Biochemist: The target is bacterial protein archease: MAGGFELLDHTADVGIRAWGGDAREAFAQAALGLAELMGVRASGPGEVRRIRLEGEDPADLLVGFLNELLYLHETELAGFVRVEVEEVSDRALEAEVELAPLRGPGGGVAVKAATYHQVAVERRPDGAVEVRVYVDV

The starting nanobody, numbered sequentially, is: EVQLVESGGGLVQAGGSLRLSCVASGITISGNMMAWYRQPPGNERDWVATILFDFTKYADSVKGRFTVSRDNAKNTLYLQMNSLEPEDTATYYCWDYSDQIWGQGTLVTVSS

Modelled complex:
């Protein structure tokens, strides 16, 4: 099943709905949704970073993952060239992110944090995984 | 085949107003993050304004003078430009973040 994401309208915030053939793809698509919303997609070549996180469940991992990406963007002034999620278990996540310096005028939404509000990680009837997360803007 | 077509540019005196339009086809703008950029002669493209749902954001140089909006029934993005200054002279482009596609641009020239 091909992965994808869409942005969701919310009163004071924006949501990201993402999906894929498994949790790894769905999480990667959620990360791409965040990068699009922030206007920080970049072209390579960049520097690869590994991300390893622990959490209480897959929803916690998703929030933590997106907040780690936000942190990297903010502290390194970097855009995302590529996001690949290698493993998502019940309590751990491993991913690779290719980062490159941001160029150009920006224009994306200022995201403060990914939140736990209505966060969800669900298996769809066809076996695919769908996630939902809201970000504070 | 996503396509964005800008129109409404032209020559205007300083202090005047123009309304730019960007008609989209192949996508529905109501669910997508859209922006206006401009490219002054001999310079790089600069971000002007962004719209997503009810959120709007503006470059400092145009705040209070420019307004981005859309008409979902016409699948059209607008930029209302008021109190125009010579430094606003540029080719104006609409941008679709989802498909990463530009329109062809529309030239605005602001004279003294």
């Amino acid at each position: 099943m091909a992965g994808g994401f869409e942005l969701l309208d919310h009163t004071a915030d924006v949501g990201i709905r993402a999906w894929g053939g498994d949790a790894r793809e769905a999480f990667a698509q959620a990360a791409l949704g965040l990068a699009e919303l922030m206007g920080v997609r970049a072209s390579g070549p960049g520097e690869v970073r590994r991300i390893r996180l622990e959490g209480e469940d897959p929803a916690d991992l998703l929030v933590g993952f997106l907040n780690e990406l936000l942190y990297l963007h903010e502290t390194e002034l970097a855009g995302f060239v590529r996001v690949e999620v290698e493993e998502v278990s019940d309590r751990a996540l491993e991913a690779e992110v290719e980062l490159a310096p941001l160029r150009g005028p920006g224009g994306g939404v200022a995201v403060k944090a990914a939140t736990y509000h209505q966060v969800a990680v669900e298996r769809r009837p066809d076996g695919a995984v769908e996630v939902r997360v809201y970000v504070d803007v | 085949e996503v396509q964005l077509v800008e129109s409404g540019g032209g020559l205007v005196q300083a202090g005047g107003s123009l309304r730019l339009s960007c008609v989209a086809s192949g996508i529905t703008i109501s669910g997508n993050m859209m922006a206006w950029y401009r490219q002054p002669p001999g310079n790089e493209r600069d971000w002007v304004a962004t719209i997503l749902f009810d959120f709007t954001k503006y470059a400092d140089s145009v705040k209070g003078r420019f307004t981005v909006s859309r008409d979902n029934a016409k699948n059209t993005l607008y930029l209302q430009m008021n109190s125009l200054e010579p430094e606003d002279t540029a080719t104006y482009y609409c941008w679709d973040y989802s498909d990463q596609i530009w329109g062809q641009g529309t030239l605005v020239t602001v004279s003294s």

Structural biologist: All the structures and binding effects here come from computation rather than measurement.

Biochemist: Is the nanobody variant S98R predicted to be affinity-enhancing, affinity-reducing or neutral?

Structural biologist: Strongly affinity-enhancing, by prediction. In CDR3, Ser98 only grazes the target's helical Glu36. Arginine forms a salt bridge with it, hydrogen-bonds to the backbone of target Phe5 and packs against both, so reach and positive charge probably explain the gain. This becomes the incumbent.

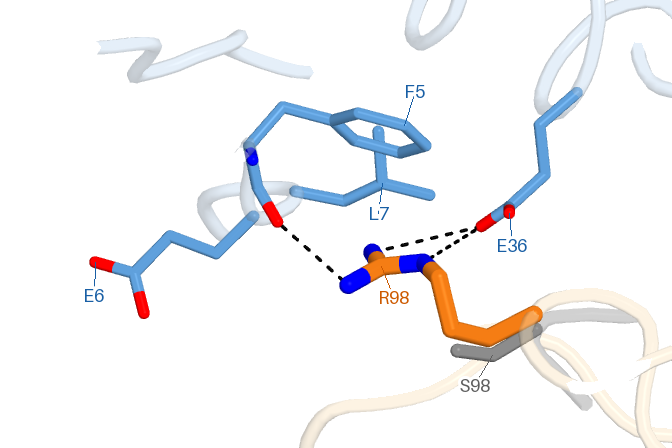
S98R near target Phe5 and Glu36, with the old side chain gray, the new one orange and target residues blue. Each close-up shows one of several predicted models, with close polar atoms joined by dashes; the text counts only contacts that most of the models share.

Biochemist: Does R98V make the association less stable?

Structural biologist: Yes, far less stable in the prediction, with no reliable pose. Short, uncharged valine presumably cannot replace arginine's bonds to target Phe5 and Glu36. Arg98 stays.

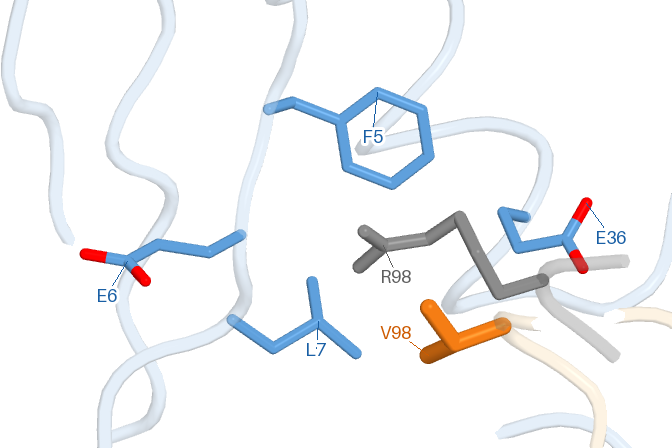
R98V near target Phe5 and Glu36.

Biochemist: K57L/Y97L would impair recognition. True?

Structural biologist: True, a severe impairment is predicted. In CDR2, Leu57 packs on target Gly108 and Val109 but loses lysine's hydrogen bond to the Gly108 backbone. In CDR3, Tyr97 rests against target Glu36 and Gly39, whereas leucine hardly reaches the surface. Either loss could matter, and neither change is kept.

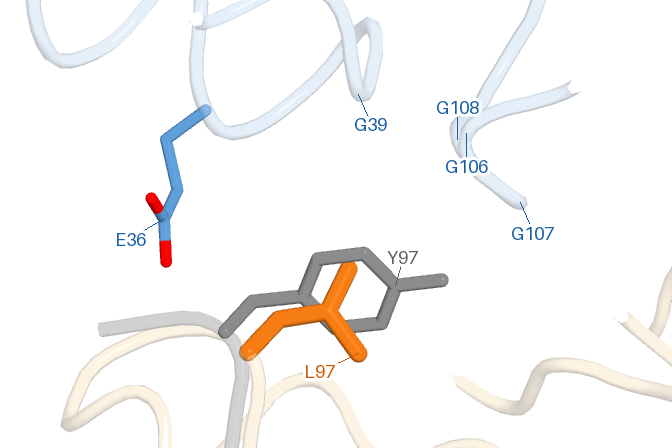
Y97L near target Glu36, Gly39 and Gly106 to Gly108.

Biochemist: Relative to the incumbent, would F53I/F55Y be expected to raise or lower binding?

Structural biologist: Raise it, by prediction. Ile53 gives up phenylalanine's packing on target Leu7 and Leu8 but stays against Asp9, while Tyr55 keeps a ring on target Val109. Both CDR2 residues now hydrogen-bond to Asp9 through their backbones, suggesting a better fit along that strand. Their contributions cannot be separated, and both join the incumbent.

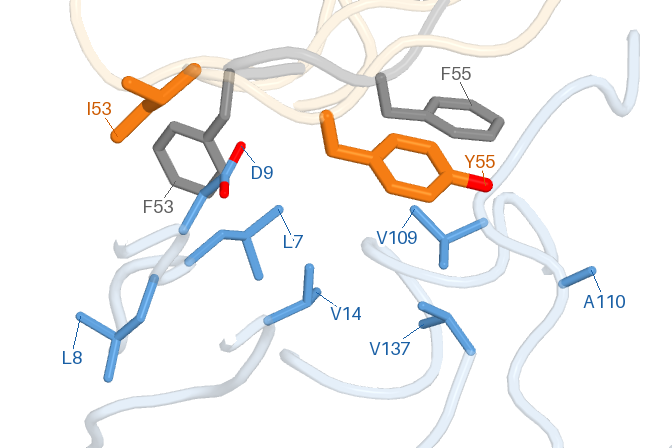
F53I/F55Y near target Leu7, Asp9 and Val109.

Biochemist: What happens to predicted binding in L52Y/I53L?

Structural biologist: It likely falls steeply, and no dependable pose emerges. The incumbent's Leu52 nestles against target Leu7 and Asp9. Tyrosine may crowd that spot, or leucine's different branching at 53 may disturb the loop. The pair is dropped.

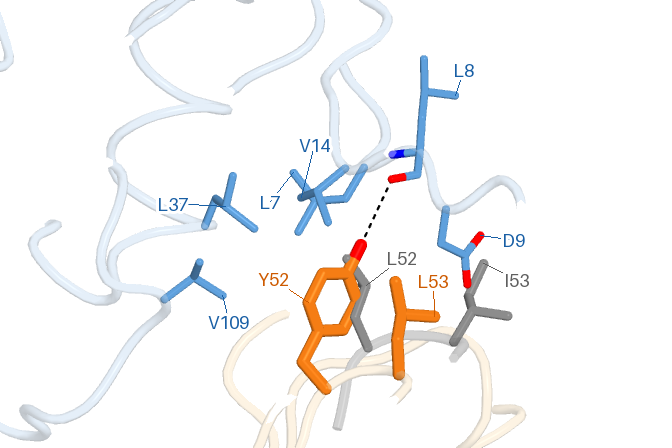
L52Y/I53L near target Leu7, Leu8 and Asp9.

Biochemist: In which direction does D54E/K57R push binding?

Structural biologist: Upward, as modelled. Like the aspartate, Glu54 bonds through its backbone to target Asp9 despite their like charges, but the longer side chain also hydrogen-bonds to the target's Thr11 backbone. Arg57 keeps the bond to target Gly108 and adds packing on Ala110. Extra reach may help at either CDR2 position, and both changes carry forward.

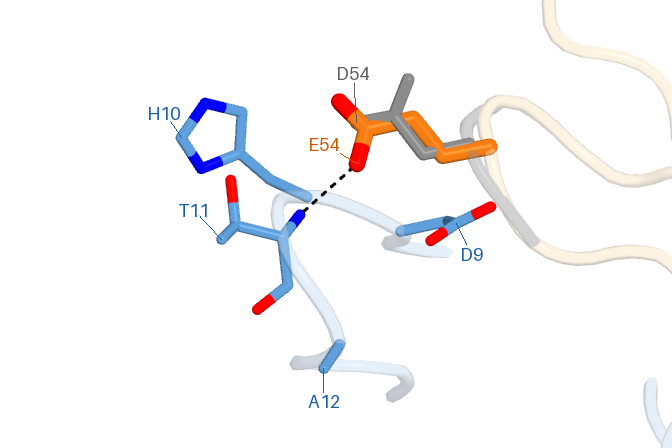
D54E near target Asp9 and Thr11.

Biochemist: How would you classify L52F/Y55S?

Structural biologist: As sharply affinity-reducing in the prediction, with no trustworthy pose. The incumbent's Tyr55 now covers target Val14, Val109 and Val137 and hydrogen-bonds to the Ala110 backbone. Serine is probably too small for that greasy patch, and phenylalanine may fit poorly at 52. The incumbent stands.

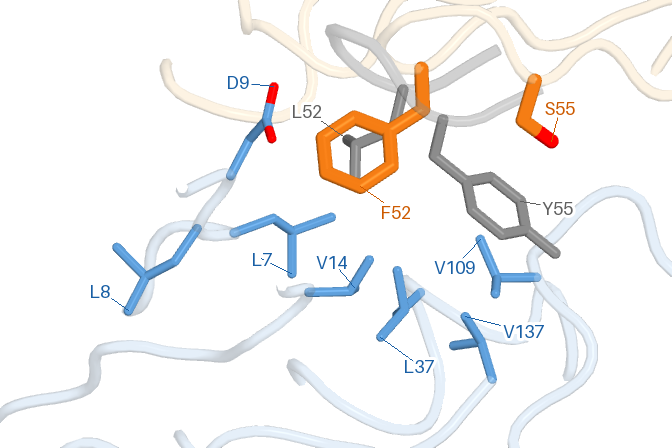
L52F/Y55S near target Leu7, Val14, Val109 and Val137.

Biochemist: Does I53R/R98E destabilize the association?

Structural biologist: Yes, the computed association is much less stable. Arg53 still packs and hydrogen-bonds at target Asp9, but Glu98 loses the contacts with target Phe5 and Glu36 and merely brushes Leu7. Repulsion from Glu36 is plausible, though the change at 53 may contribute. Neither is kept.

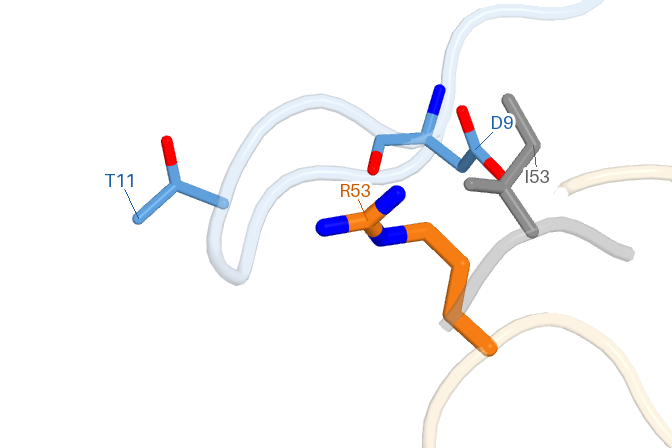
I53R near target Asp9 and Thr11.

Biochemist: Is it true that R57L/R98Q would impair recognition?

Structural biologist: True, and heavily, by prediction. Leu57 trades arginine's hold on target Gly108 and Ala110 for packing on Val109. Gln98 bonds through its backbone to target Arg41, but the Glu36 salt bridge is gone. Both arginines remain in the incumbent.

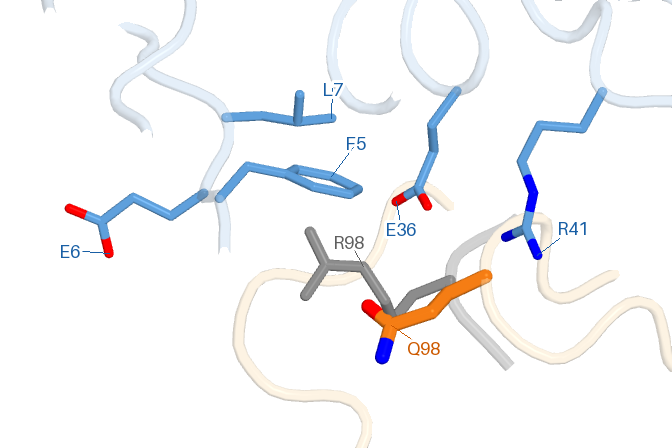
R98Q near target Phe5, Glu36 and Arg41.

Biochemist: Would Y55R be expected to raise or lower binding?

Structural biologist: Lower it, and the predicted drop is large. Arginine gains a salt bridge with target Asp9 but abandons Val14, Val109, Val137 and the Ala110 backbone. This lone change suggests that covering the valines is worth more than the added charge pair. Tyr55 stays.

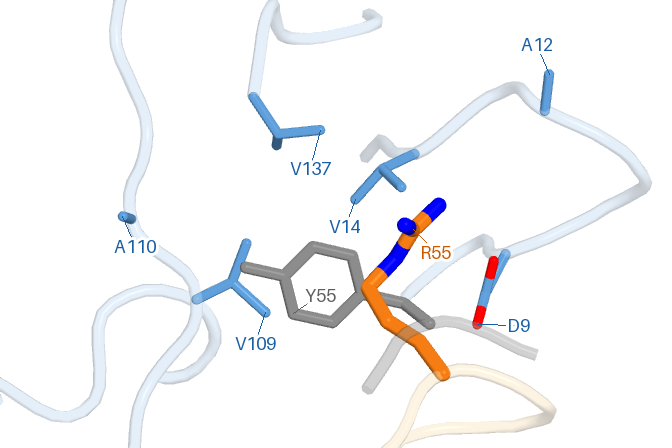
Y55R near target Asp9, Val14, Val109 and Val137.

Biochemist: What happens to modelled binding with L52D/I53L?

Structural biologist: It likely drops a long way, and the pose is uncertain. Aspartate would put a negative charge beside the target's hydrophobic Leu7 and acidic Asp9, although Leu53 could share the blame. The incumbent is unchanged.

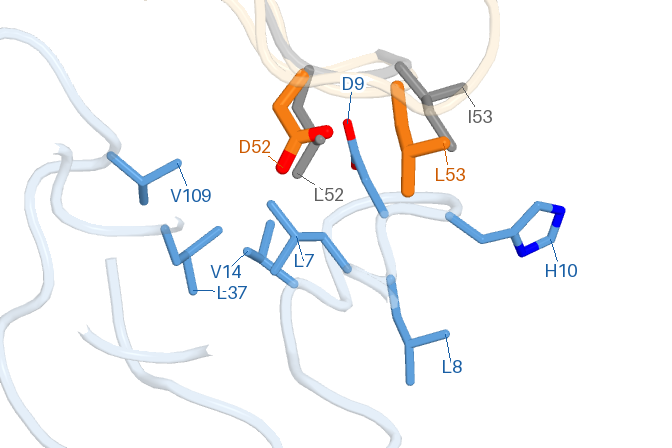
L52D/I53L laid onto the earlier design's pose, near target Leu7 and Asp9.

Biochemist: Which way does L52Y/Y97F push binding?

Structural biologist: Far downward, in the model. Tyr52 leaves target Leu7 and Asp9 for Leu37, and the nanobody's Ile53 loses its backbone bond to Asp9, hinting at a displaced CDR2. Phe97 packs on target Gly107 and Gly108 but lacks tyrosine's hydrogen bond to the Gly107 backbone. The variant is set aside.

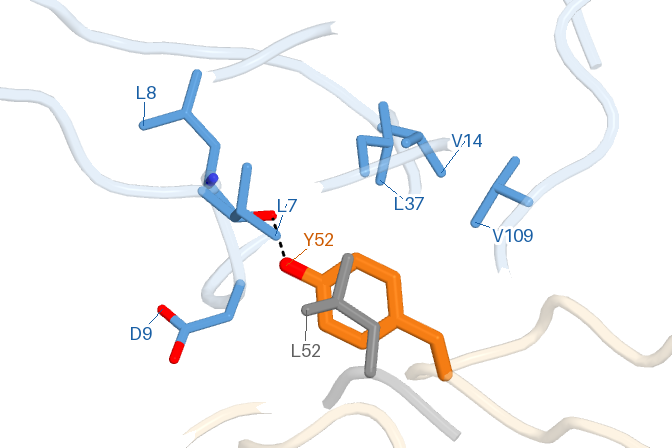
L52Y near target Leu7, Asp9 and Leu37.

Biochemist: Is Y55N/R98I expected to be affinity-enhancing, affinity-reducing or neutral?

Structural biologist: Strongly affinity-reducing, by prediction, with no convincing pose. It removes both the ring over the target's valines and the charge facing its Glu36, and either could suffice. The incumbent holds.

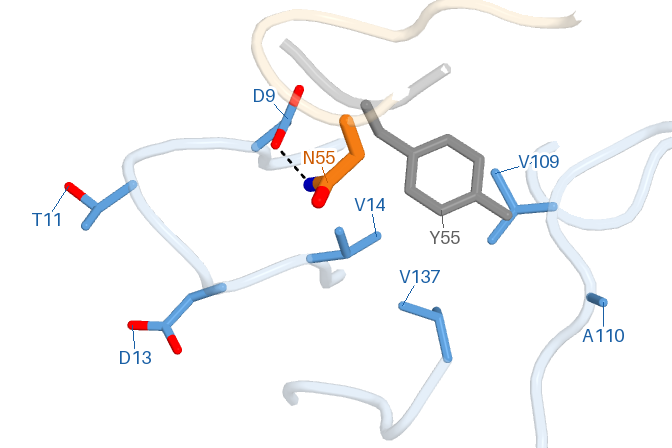
Y55N near target Val14, Val109 and Val137.

Biochemist: Does L52I/I53N make the association less stable?

Structural biologist: Yes, much less stable, as computed. Ile52 keeps target Leu7 but loses Asp9. Asn53 still touches Asp9, yet the backbone bonds to it from nanobody positions 53 and 55 vanish. CDR2 seems sensitive to side-chain shape here, and neither change is retained.

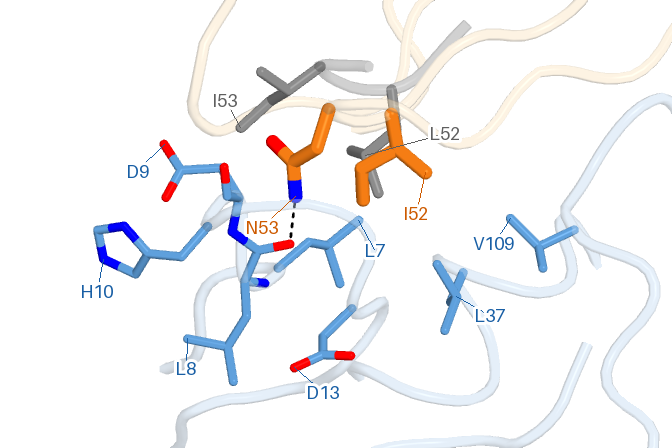
L52I/I53N near target Leu7 and Asp9.

Biochemist: L52V/Y97R would impair recognition. True?

Structural biologist: True, predicted recognition suffers greatly, and no pose is reliable. Valine may be too short to span target Leu7 and Asp9, and arginine may be a poor substitute for a ring against the target's glycines. Both are dropped.

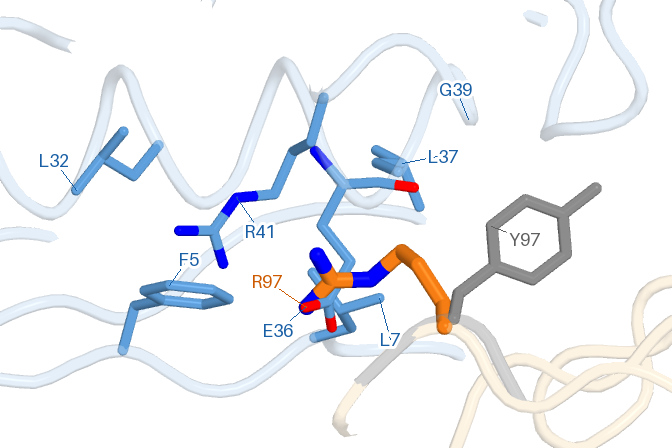
Y97R laid onto the earlier design's pose, near target Glu36, Gly39 and Arg41.

Biochemist: Against the incumbent, is R57K/Y97E predicted to raise or lower binding?

Structural biologist: Lower it substantially, as modelled. Lys57 only skims target Gly108 and Ala110. Glu97 leaves target Gly39 and Gly107, bonding through its backbone to Arg41 and lying against the like-charged Glu36. Lysine served in earlier incumbents, so I suspect glutamate more, without proof. Neither is kept.

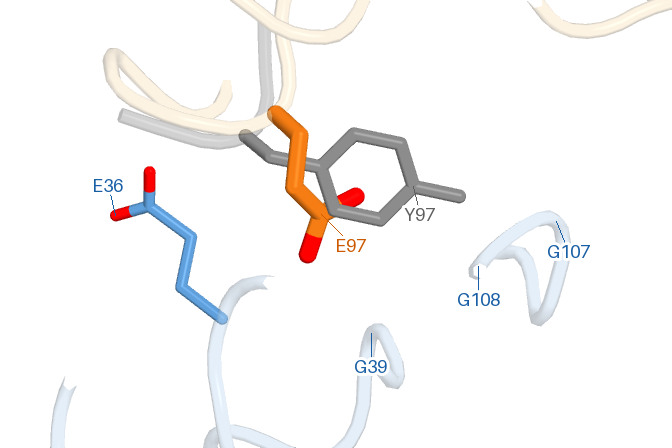
Y97E near target Glu36, Gly39 and Gly107.

Biochemist: What happens to computed binding in M33L/Y97F?

Structural biologist: It likely goes up. In CDR1, Leu33 keeps methionine's packing on target Leu37 but loses Gly108. Phe97 gives up the bond to Gly107 and lies against target Gly39, Gly107 and Gly108, whose exposed backbones suit a flat ring. The nanobody's framework Tyr37 also regains contact with target Pro105 and Gly106. Neither change earns sole credit, but Phe97's presence here points toward Tyr52 as the trouble in L52Y/Y97F. This becomes the incumbent.

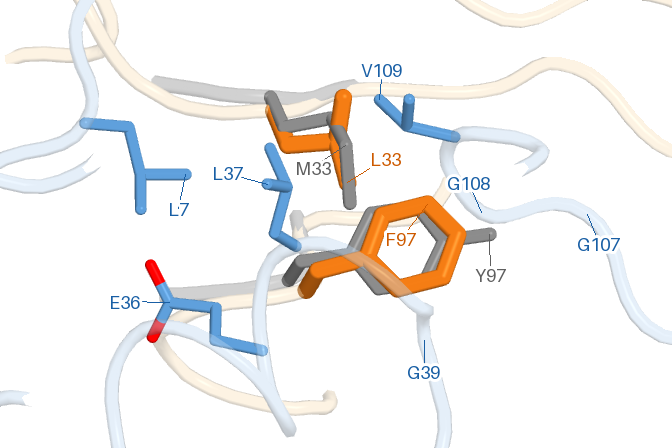
M33L/Y97F near target Leu37, Gly39, Gly107 and Gly108.

Biochemist: Which design is best overall?

Structural biologist: That one, carrying M33L/F53I/D54E/F55Y/K57R/Y97F/S98R. It has a confident modelled interface and is predicted to bind far better than the start. Its sequence is: EVQLVESGGGLVQAGGSLRLSCVASGITISGNLMAWYRQPPGNERDWVATILIEYTRYADSVKGRFTVSRDNAKNTLYLQMNSLEPEDTATYYCWDFRDQIWGQGTLVTVSS

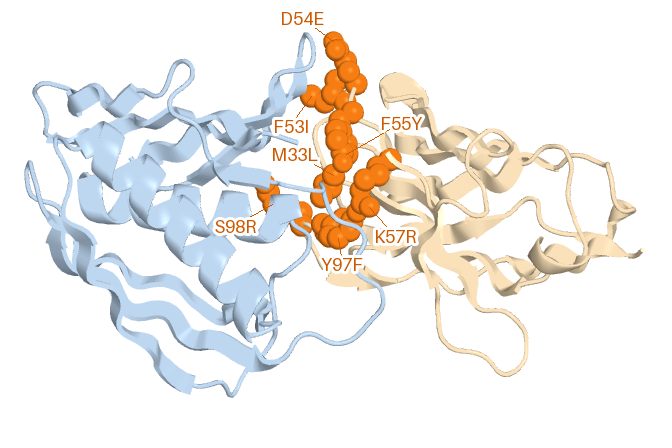
The whole final complex, with the target pale blue, the nanobody pale orange and side chains that differ from the start as orange spheres.

Biochemist: What does this target want from a binder?

Structural biologist: The predictions favor arginine at nanobody position 98, facing target Glu36 and Phe5, and an aromatic ring at 55 over the target's valines. Those have support from single changes. Paired changes suggest Leu52, Ile53 and Glu54 along the target's Asp9 strand, Arg57 bonding to its Gly108 backbone, a ring at 97 against its glycines, and Leu33 on its Leu37. The unchanged nanobody residues Tyr37, Trp47 and Thr50 hold the target loop from Pro105 to Gly107.

The predictions disfavor replacing Arg98, trading the ring at 55 or 97 for a smaller or charged side chain, and putting leucine at 57. Every variant that replaces Leu52 also fares much worse, though always alongside another change.